The starting design is a 67-residue minibinder of three helices, set against a Tetracyclin repressor-like C-terminal domain-containing protein from unclassified Acidobacteriota. All structures and outcomes here come from computation, and none from experiment.

Starting binder: MSEEELEEIAKRFQKAFENAAEKYAEAKKKGSEDVDKAFIELAEVEVAFLMMPPEVRKFILRKEEEQ

Target: MTAGALVQRFGSKRELVRAQARYAAATGDIGFGAPRTARLSSPLRALRAVTAVHAKLAESPCAALRNLAYLQNDLADPVLRRHLLRLGRAARARYEQLLADAVLSGELRADTDVRALARMIEVTLGGSYLAWTLYREGPAATHLRKDLDATLRPYLRRGVERAGS

Predicted structure:
Amino acid sequence: MTAGALVQRFGSKRELVRAQARYAAATGDIGFGAPRTARLSSPLRALRAVTAVHAKLAESPCAALRNLAYLQNDLADPVLRRHLLRLGRAARARYEQLLADAVLSGELRADTDVRALARMIEVTLGGSYLAWTLYREGPAATHLRKDLDATLRPYLRRGVERAGS
Amino acid sequence: MSEEELEEIAKRFQKAFENAAEKYAEAKKKGSEDVDKAFIELAEVEVAFLMMPPEVRKFILRKEEEQ
């Protein structure tokens, strides 16, 4: 796809920036080794599945170190940092949407502050990733899942807690 | 990596991105149960992009800004 074709399809830089913000909506062949979750019936299950996808950044200590080096580069490079910020905002909005759906579905307490919880999940998963690169005990996916669940636990509705989360 | 290889990677990424953007927008407008699946698919593309080397990612971003 040429740059001219992109402008015609989206009309302007403003529309292209919106398309970039929707970038995480991409599917298909890029998701190598992604979990098959074709029949998700629960927003919290969807959130846990997304965490498993992010764990691919740490499938091995070598991969995790490489991706941390990329992150360091991204934070220092104005072009990459600006894009990483857009990705981070899109990811947080995605978490907020799943959490809001979980409140509506009854999985989370009705009084859940979904914006605050989404931010805390982002912080927790980032911290969990860094801790795993140091300790390297078991699969990173296990730790990310465990830390996500611990972060969610105070907000679960009583019946969901009983179901063996 | 050659410029031709970078162009092919950028084209494939742009197609995946366009597919994802369209699917997400449609699911969100319709209030579809597929919104949850679309969120997972968003994460898949995001991770794939983040696993690319920084120079490849800058090339892709630069091509998109040349409009």

The binder's second helix lies along a largely hydrophobic stretch of the target that includes A46, A49, V50, V53 and L57, and binder E46 forms a salt bridge with target R94. The third helix meets target Y70, D74, D77 and H83, while the first rests near target A19 to A25. Each variant is made from, and compared with, the best design so far, called the reference. Changes always refer to binder residues.

The first variant is Q14->L + V47->W. Q14, in the first helix, has no steady target contact, while V47, in the second, packs against target V53, H54 and L57. With these changes, the complex is predicted to form less readily. No reliable pose emerges. Tryptophan may be too bulky for a site that valine already fills, though its effect cannot be separated from that of Q14->L.

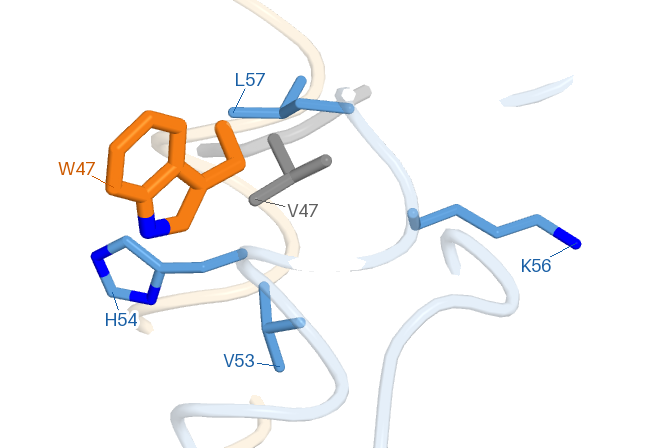
V47->W beside target V53, H54, K56 and L57, with the old side chain in gray, the new one in orange and target residues in blue. The close-ups each come from a single predicted structure, whose polar contacts are dashed; the discussion ignores those that don't recur across predictions.

A38->M + Q67->F alters a second-helix position and the C-terminal residue, neither in steady contact with the target. Modelling suggests essentially unchanged binding. Both new side chains also stay off the target, which probably explains the tolerance. The pose shifts, bringing binder Y24 onto target R94 and binder K28 onto target Q97 while binder A43 leaves target V53. The reference stays.

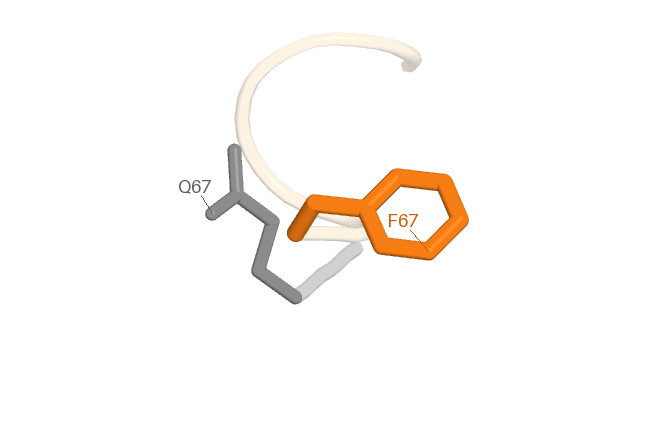
Q67->F, with the old binder laid onto the new pose and no target residue close enough to draw.

K23->Q removes a charge from a first-helix residue that has no lasting target contact. It is likely a wash. Glutamine finds no partner either, and although the pose moves and binder A43 again loses target V53, one exposed polar residue seems to serve as well as another.

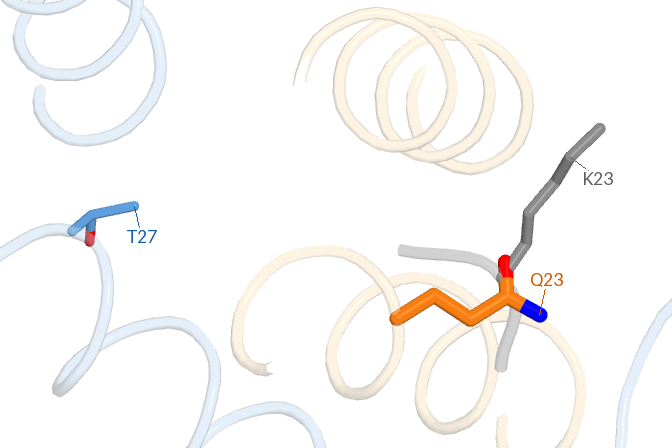
K23->Q near target T27.

A16->V + K58->R pairs a first-helix position that is clear of the target with a third-helix lysine that packs on target D77 and L80 and forms a salt bridge with D77. The complex is expected to form about as readily as before. V16 stays clear, and the contact between binder A43 and target V53 drops out as the pose shifts. R58 keeps both the salt bridge and the packing on target L80, so either long, positive side chain appears to suit this spot.

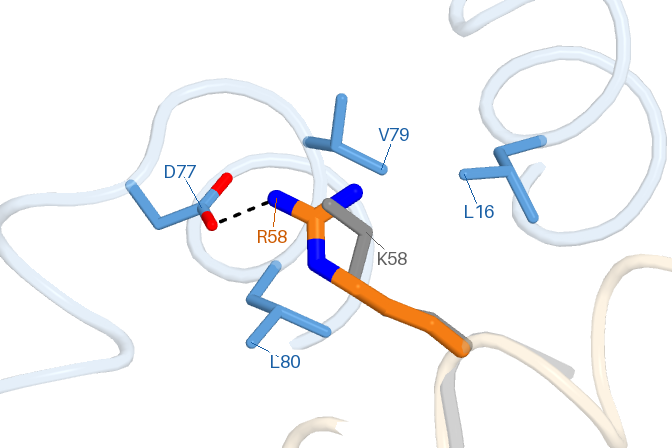
K58->R among target L16, D77, V79 and L80, with the old binder laid onto the new pose.

Next is A20->V + R57->Y + E64->R. A20 makes no steady contact, whereas in the third helix R57 forms a salt bridge with target D74 and E64 hydrogen-bonds to target Q20. The prediction is much poorer binding, without a dependable pose. Tyrosine cannot supply the charge that pairs with target D74, a plausible cost, but the charge reversal at 64 or the larger residue at 20 could also contribute.

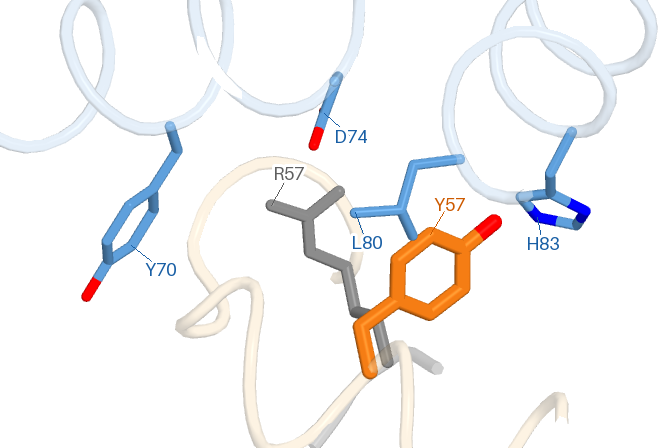
R57->Y near target Y70, D74, L80 and H83, with the variant laid onto the earlier pose.

E41->N + E46->L removes two acids from the second helix. E41 has no regular partner on the target, and E46 pairs with target R94. This is likely a large setback. The model cannot place the binder with confidence. Leucine would leave target R94 without that counter-charge, and asparagine favors helices less than glutamate does, so either change may be responsible.

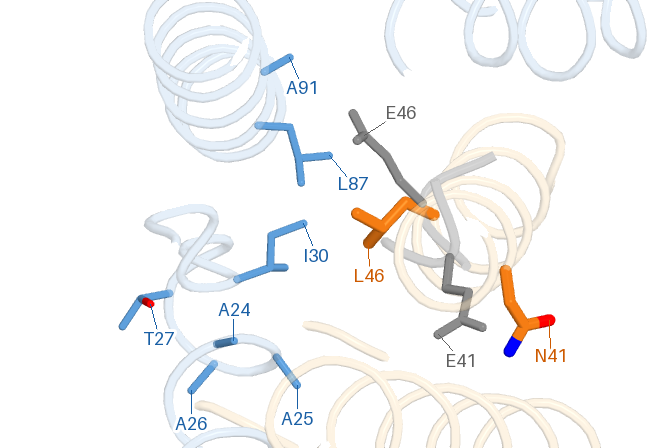
E41->N + E46->L, with nearby target residues including T27, I30, L87 and A91.

In A20->I + F49->P, the alanine is off the interface and the phenylalanine, late in the second helix, packs against target H83. The complex is predicted to form far less readily, and no convincing pose is found. Proline removes the aromatic ring and a backbone hydrogen-bond donor, which could distort the helix. This is also another losing variant with a branched residue at 20, so that position remains suspect.

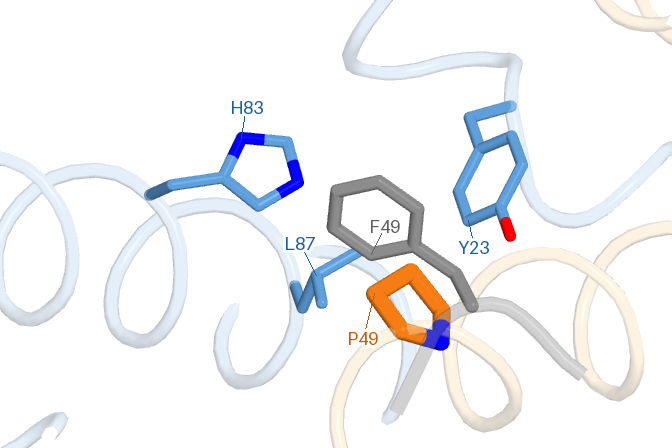
F49->P near target Y23, H83 and L87, with the variant laid onto the earlier pose.

Y24->K + Q67->N replaces a first-helix tyrosine that rests on target A25, along with the free C-terminal glutamine. The calculation points to poorer binding and leaves the pose uncertain. Position 67 has already accepted phenylalanine, so losing the tyrosine's broad packing surface is the likelier cause, though it is not tested alone.

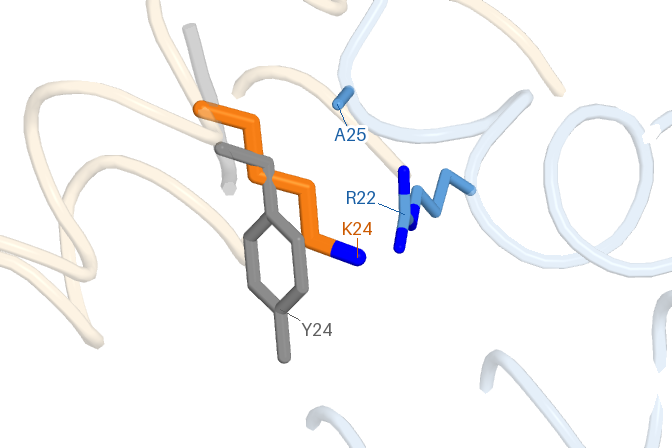
Y24->K near target R22 and A25, with the variant laid onto the earlier pose.

M51->F + Q67->V changes the same terminal residue together with M51, which packs on target L57 from the end of the second helix. It is likely a major setback. No trustworthy pose results. A rigid ring may not fit where flexible methionine can bend around target L57.

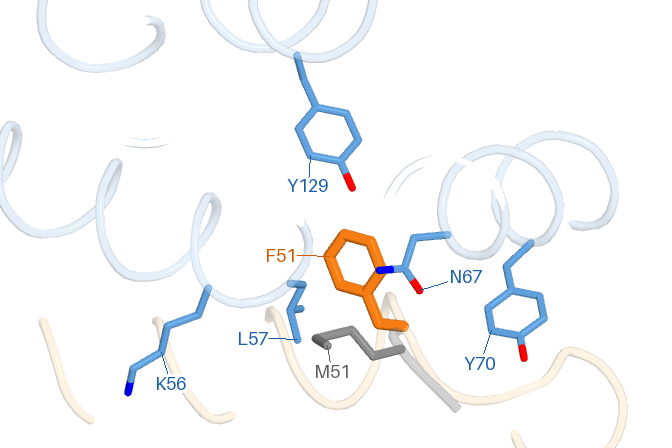
M51->F among target K56, L57, N67, Y70 and Y129.

F17->L shrinks a first-helix side chain that lies against target A19 and Y23. The complex should form about as readily, according to the model. Leucine makes no steady contact, and in the shifted pose binder A43 comes off target V53. The phenylalanine's packing therefore seems to add little.

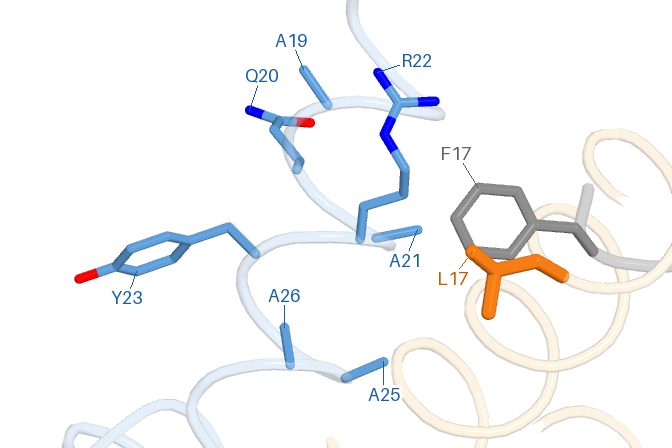
F17->L beside the target stretch from A19 to A26, including Y23.

The next variant is A25->P + I40->K + V45->D. A25 and V45 have no steady target contacts, while I40, in the second helix, packs on target A49. Computed binding is far poorer, with no credible pose. Each change carries a risk: proline interrupts the first helix, lysine brings charge to a hydrophobic patch, and aspartate is a weak helix former. Their shares cannot be told apart.

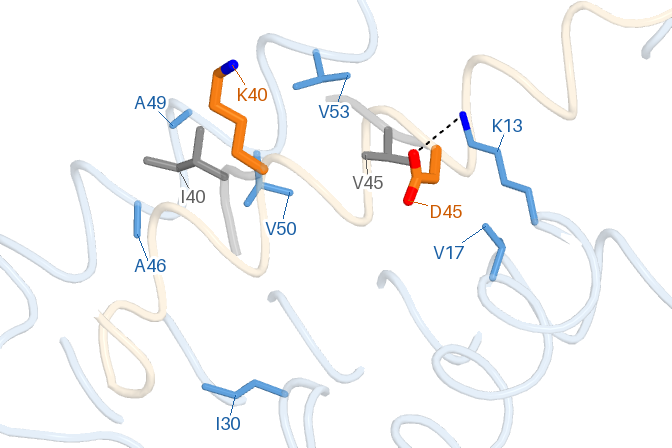
I40->K + V45->D, with target residues including I30, A46, A49, V50 and V53.

P54->K replaces the proline at the start of the third helix, which packs against target Y70 and N73. This is likely a setback. The pose is no longer well defined. Proline probably both fixes the start of the helix and offers a compact surface to the target's tyrosine, and a flexible lysine would do neither as well.

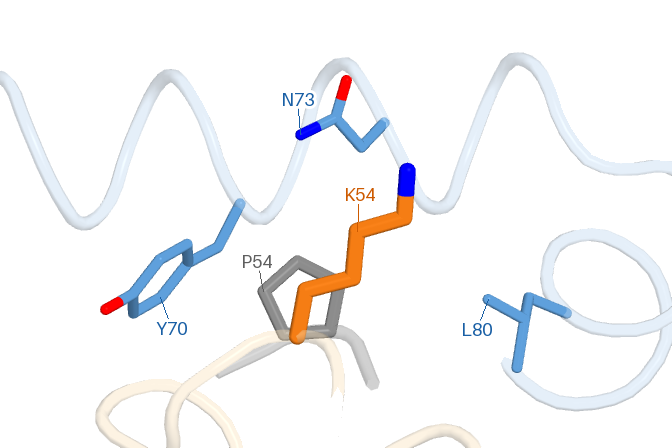
P54->K beside target Y70, N73 and L80.

V45->M lengthens a second-helix residue that makes no consistent target contact. The complex is predicted to form less readily. Methionine finds no steady partner, and the pose shifts so that binder D36 packs on target L40. These contacts do not explain the loss.

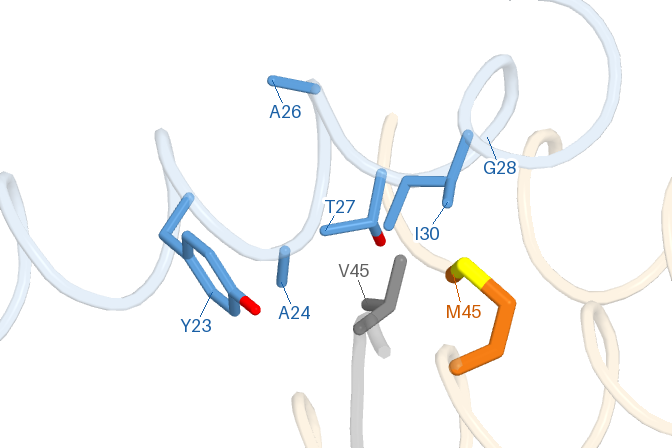
V45->M near target Y23, A24, T27 and I30.

E44->D + A48->D alters positions one turn apart in the second helix. E44 packs on target V53, and A48 has no steady contact. Modelling suggests better binding. D44 keeps the packing on target V53, and both aspartates form salt bridges with target K56, so charge pairing at the edge of the hydrophobic patch is a plausible reason. In the shifted pose, binder Y24 reaches target R94, binder M51 meets target K56, and binder D36 hydrogen-bonds to the backbone of target S42. Binder A43 loses target V53 and binder V47 loses target H54. Both changes carry into the new reference.

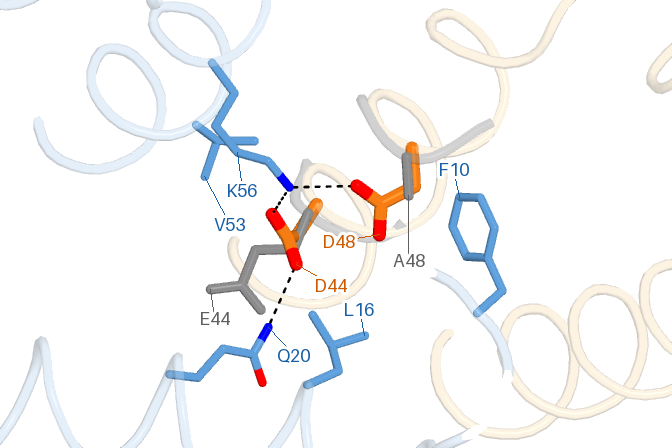
E44->D + A48->D with target residues including V53 and K56, the old binder laid onto the new pose.

D36->N neutralizes an acid early in the second helix, which now packs on target S41 and A46 and hydrogen-bonds to S41 and the backbone of S42. It is likely a large improvement. The pose shifts, and asparagine keeps only the packing on target A46, so the contacts alone do not account for the gain. A neutral amide may be cheaper to shield from water than a carboxylate beside this hydrophobic surface. This variant becomes the reference.

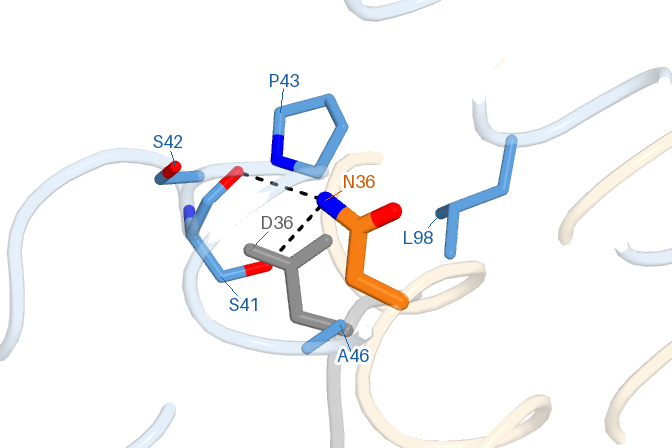
D36->N among target S41, S42, P43, A46 and L98.

K28->N shortens a first-helix residue that packs on target Q97 in this reference. The complex is expected to form about as readily. N28 hydrogen-bonds to target R36 instead, and as the pose moves, binder E18 forms salt bridges with target R18 and R22 and binder Y24 packs on target I30. One set of contacts seems to be traded for another of similar worth, and the change is not kept.

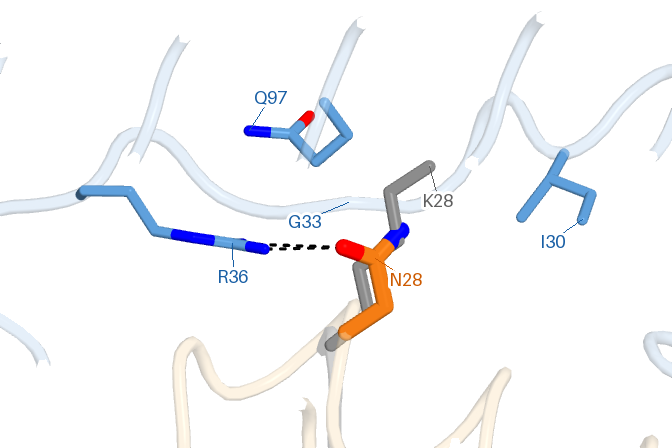
K28->N near target I30, G33, R36 and Q97, with the old binder laid onto the new pose.

M1->K + D48->S changes the free N-terminal residue and one of the aspartates paired with target K56. Predicted binding is essentially unchanged. K1 stays off the target, and in a shifted pose S48 only grazes target F32. The salt bridge from position 48 thus looks dispensable, perhaps because binder D44 is still available to target K56. The reference keeps D48.

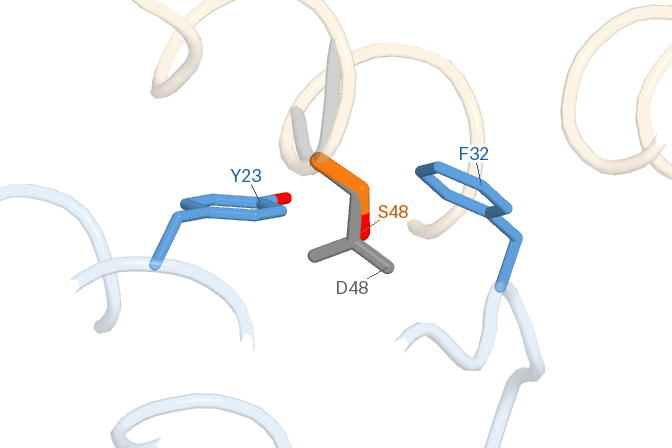
D48->S near target Y23 and F32, with the old binder laid onto the new pose.

In K28->R + K37->D + A43->E, K28 packs on target Q97, while in the second helix K37 just brushes target P35 and A43 has only slight contact with target V50 and V53. The combination is likely an improvement. R28 keeps target Q97 and adds a salt bridge to target D101. D37 pairs with target R39 and hydrogen-bonds to the backbone of target L40, and E43 packs on target V50 while pairing with target R94. The shifted pose also gives binder Y24 a hydrogen bond to target Q97, binder D34 a salt bridge to target R39, and binder I40 packing on target L40. Each new residue meets an opposite charge, which probably helps, though none can be credited alone. All three enter the reference.

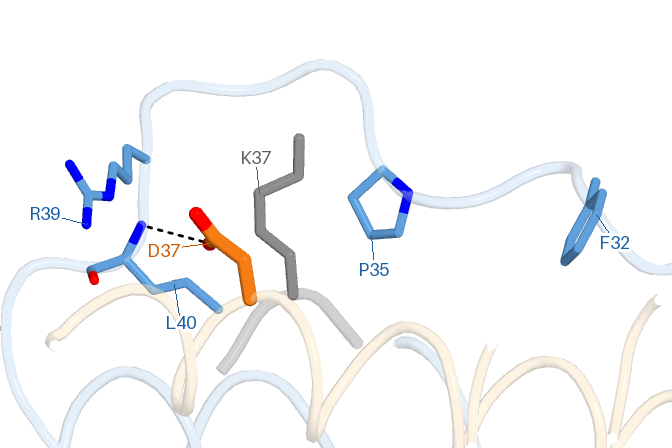
K37->D beside target F32, P35, R39 and L40.

I40->M + P54->A + R57->I changes three interface residues. I40 packs on target L40, A49 and V50, P54 rests on target Y70 and N73, and R57 pairs with target D74. The complex is predicted to form far less readily. M40 keeps its predecessor's contacts and adds target A46, but A54 only skims target D74 and L80, and I57 packs on target L80 with no salt bridge. Binder E43 and V47 pick up target H54, while binder E46 loses its packing on target L87. The third-helix losses are the likelier cause, in line with the earlier variants at 54 and 57.

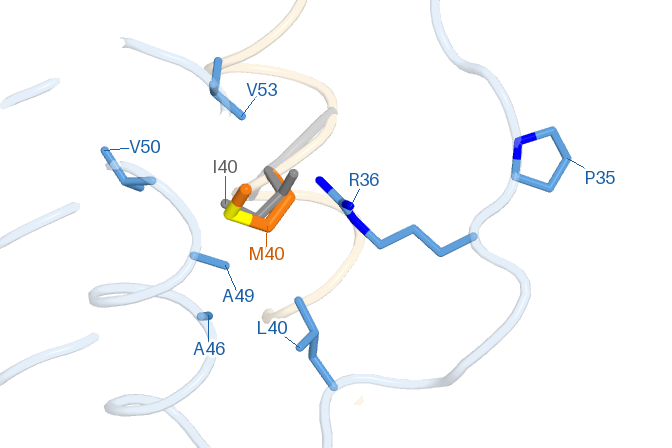
I40->M among target residues including L40, A46, A49, V50 and V53.

The best design overall carries K28->R + D36->N + K37->D + A43->E + E44->D + A48->D. It is predicted to bind far better than the start, with a confidently modelled interface.

Final binder: MSEEELEEIAKRFQKAFENAAEKYAEARKKGSEDVNDAFIELEDVEVDFLMMPPEVRKFILRKEEEQ

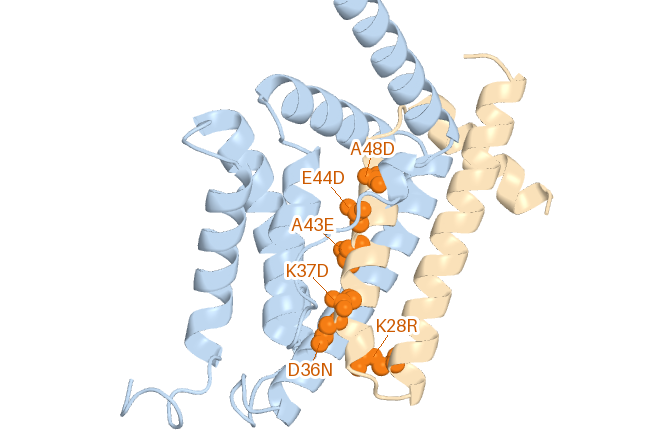
The whole final complex, with the target in pale blue, the binder in pale orange and the side chains that differ from the start as orange spheres.

For this target, the predictions favor a hydrophobic second helix bordered by matched charges. Binder F39, I40, V47 and M51 cover the target surface formed by A46, L47, A49, V50, V53, L57 and L98. Binder F49 and L61 pack on target H83, and binder Y24 lies across target R94, Q97 and L98. Around them, the favored design places acids at 34 and 37 for target R39, at 43 and 46 for target R94, and at 44 for target K56, with the acid at 48 apparently optional. Basic residues sit at 28 for target D101, at 57 for target D74 and at 58 for target D77, where lysine or arginine appears to serve.

The clearest single-change evidence favors neutral asparagine over aspartate at binder position 36, proline over lysine at 54, and valine over methionine at 45, while positions 17 and 23 tolerate the changes tried. With less certainty, since these changes came in combination, the predictions disfavor aromatic bulk at 47 or 51, positive charge at 24 or 40, proline within the first two helices, and loss of the charges at 46 and 57.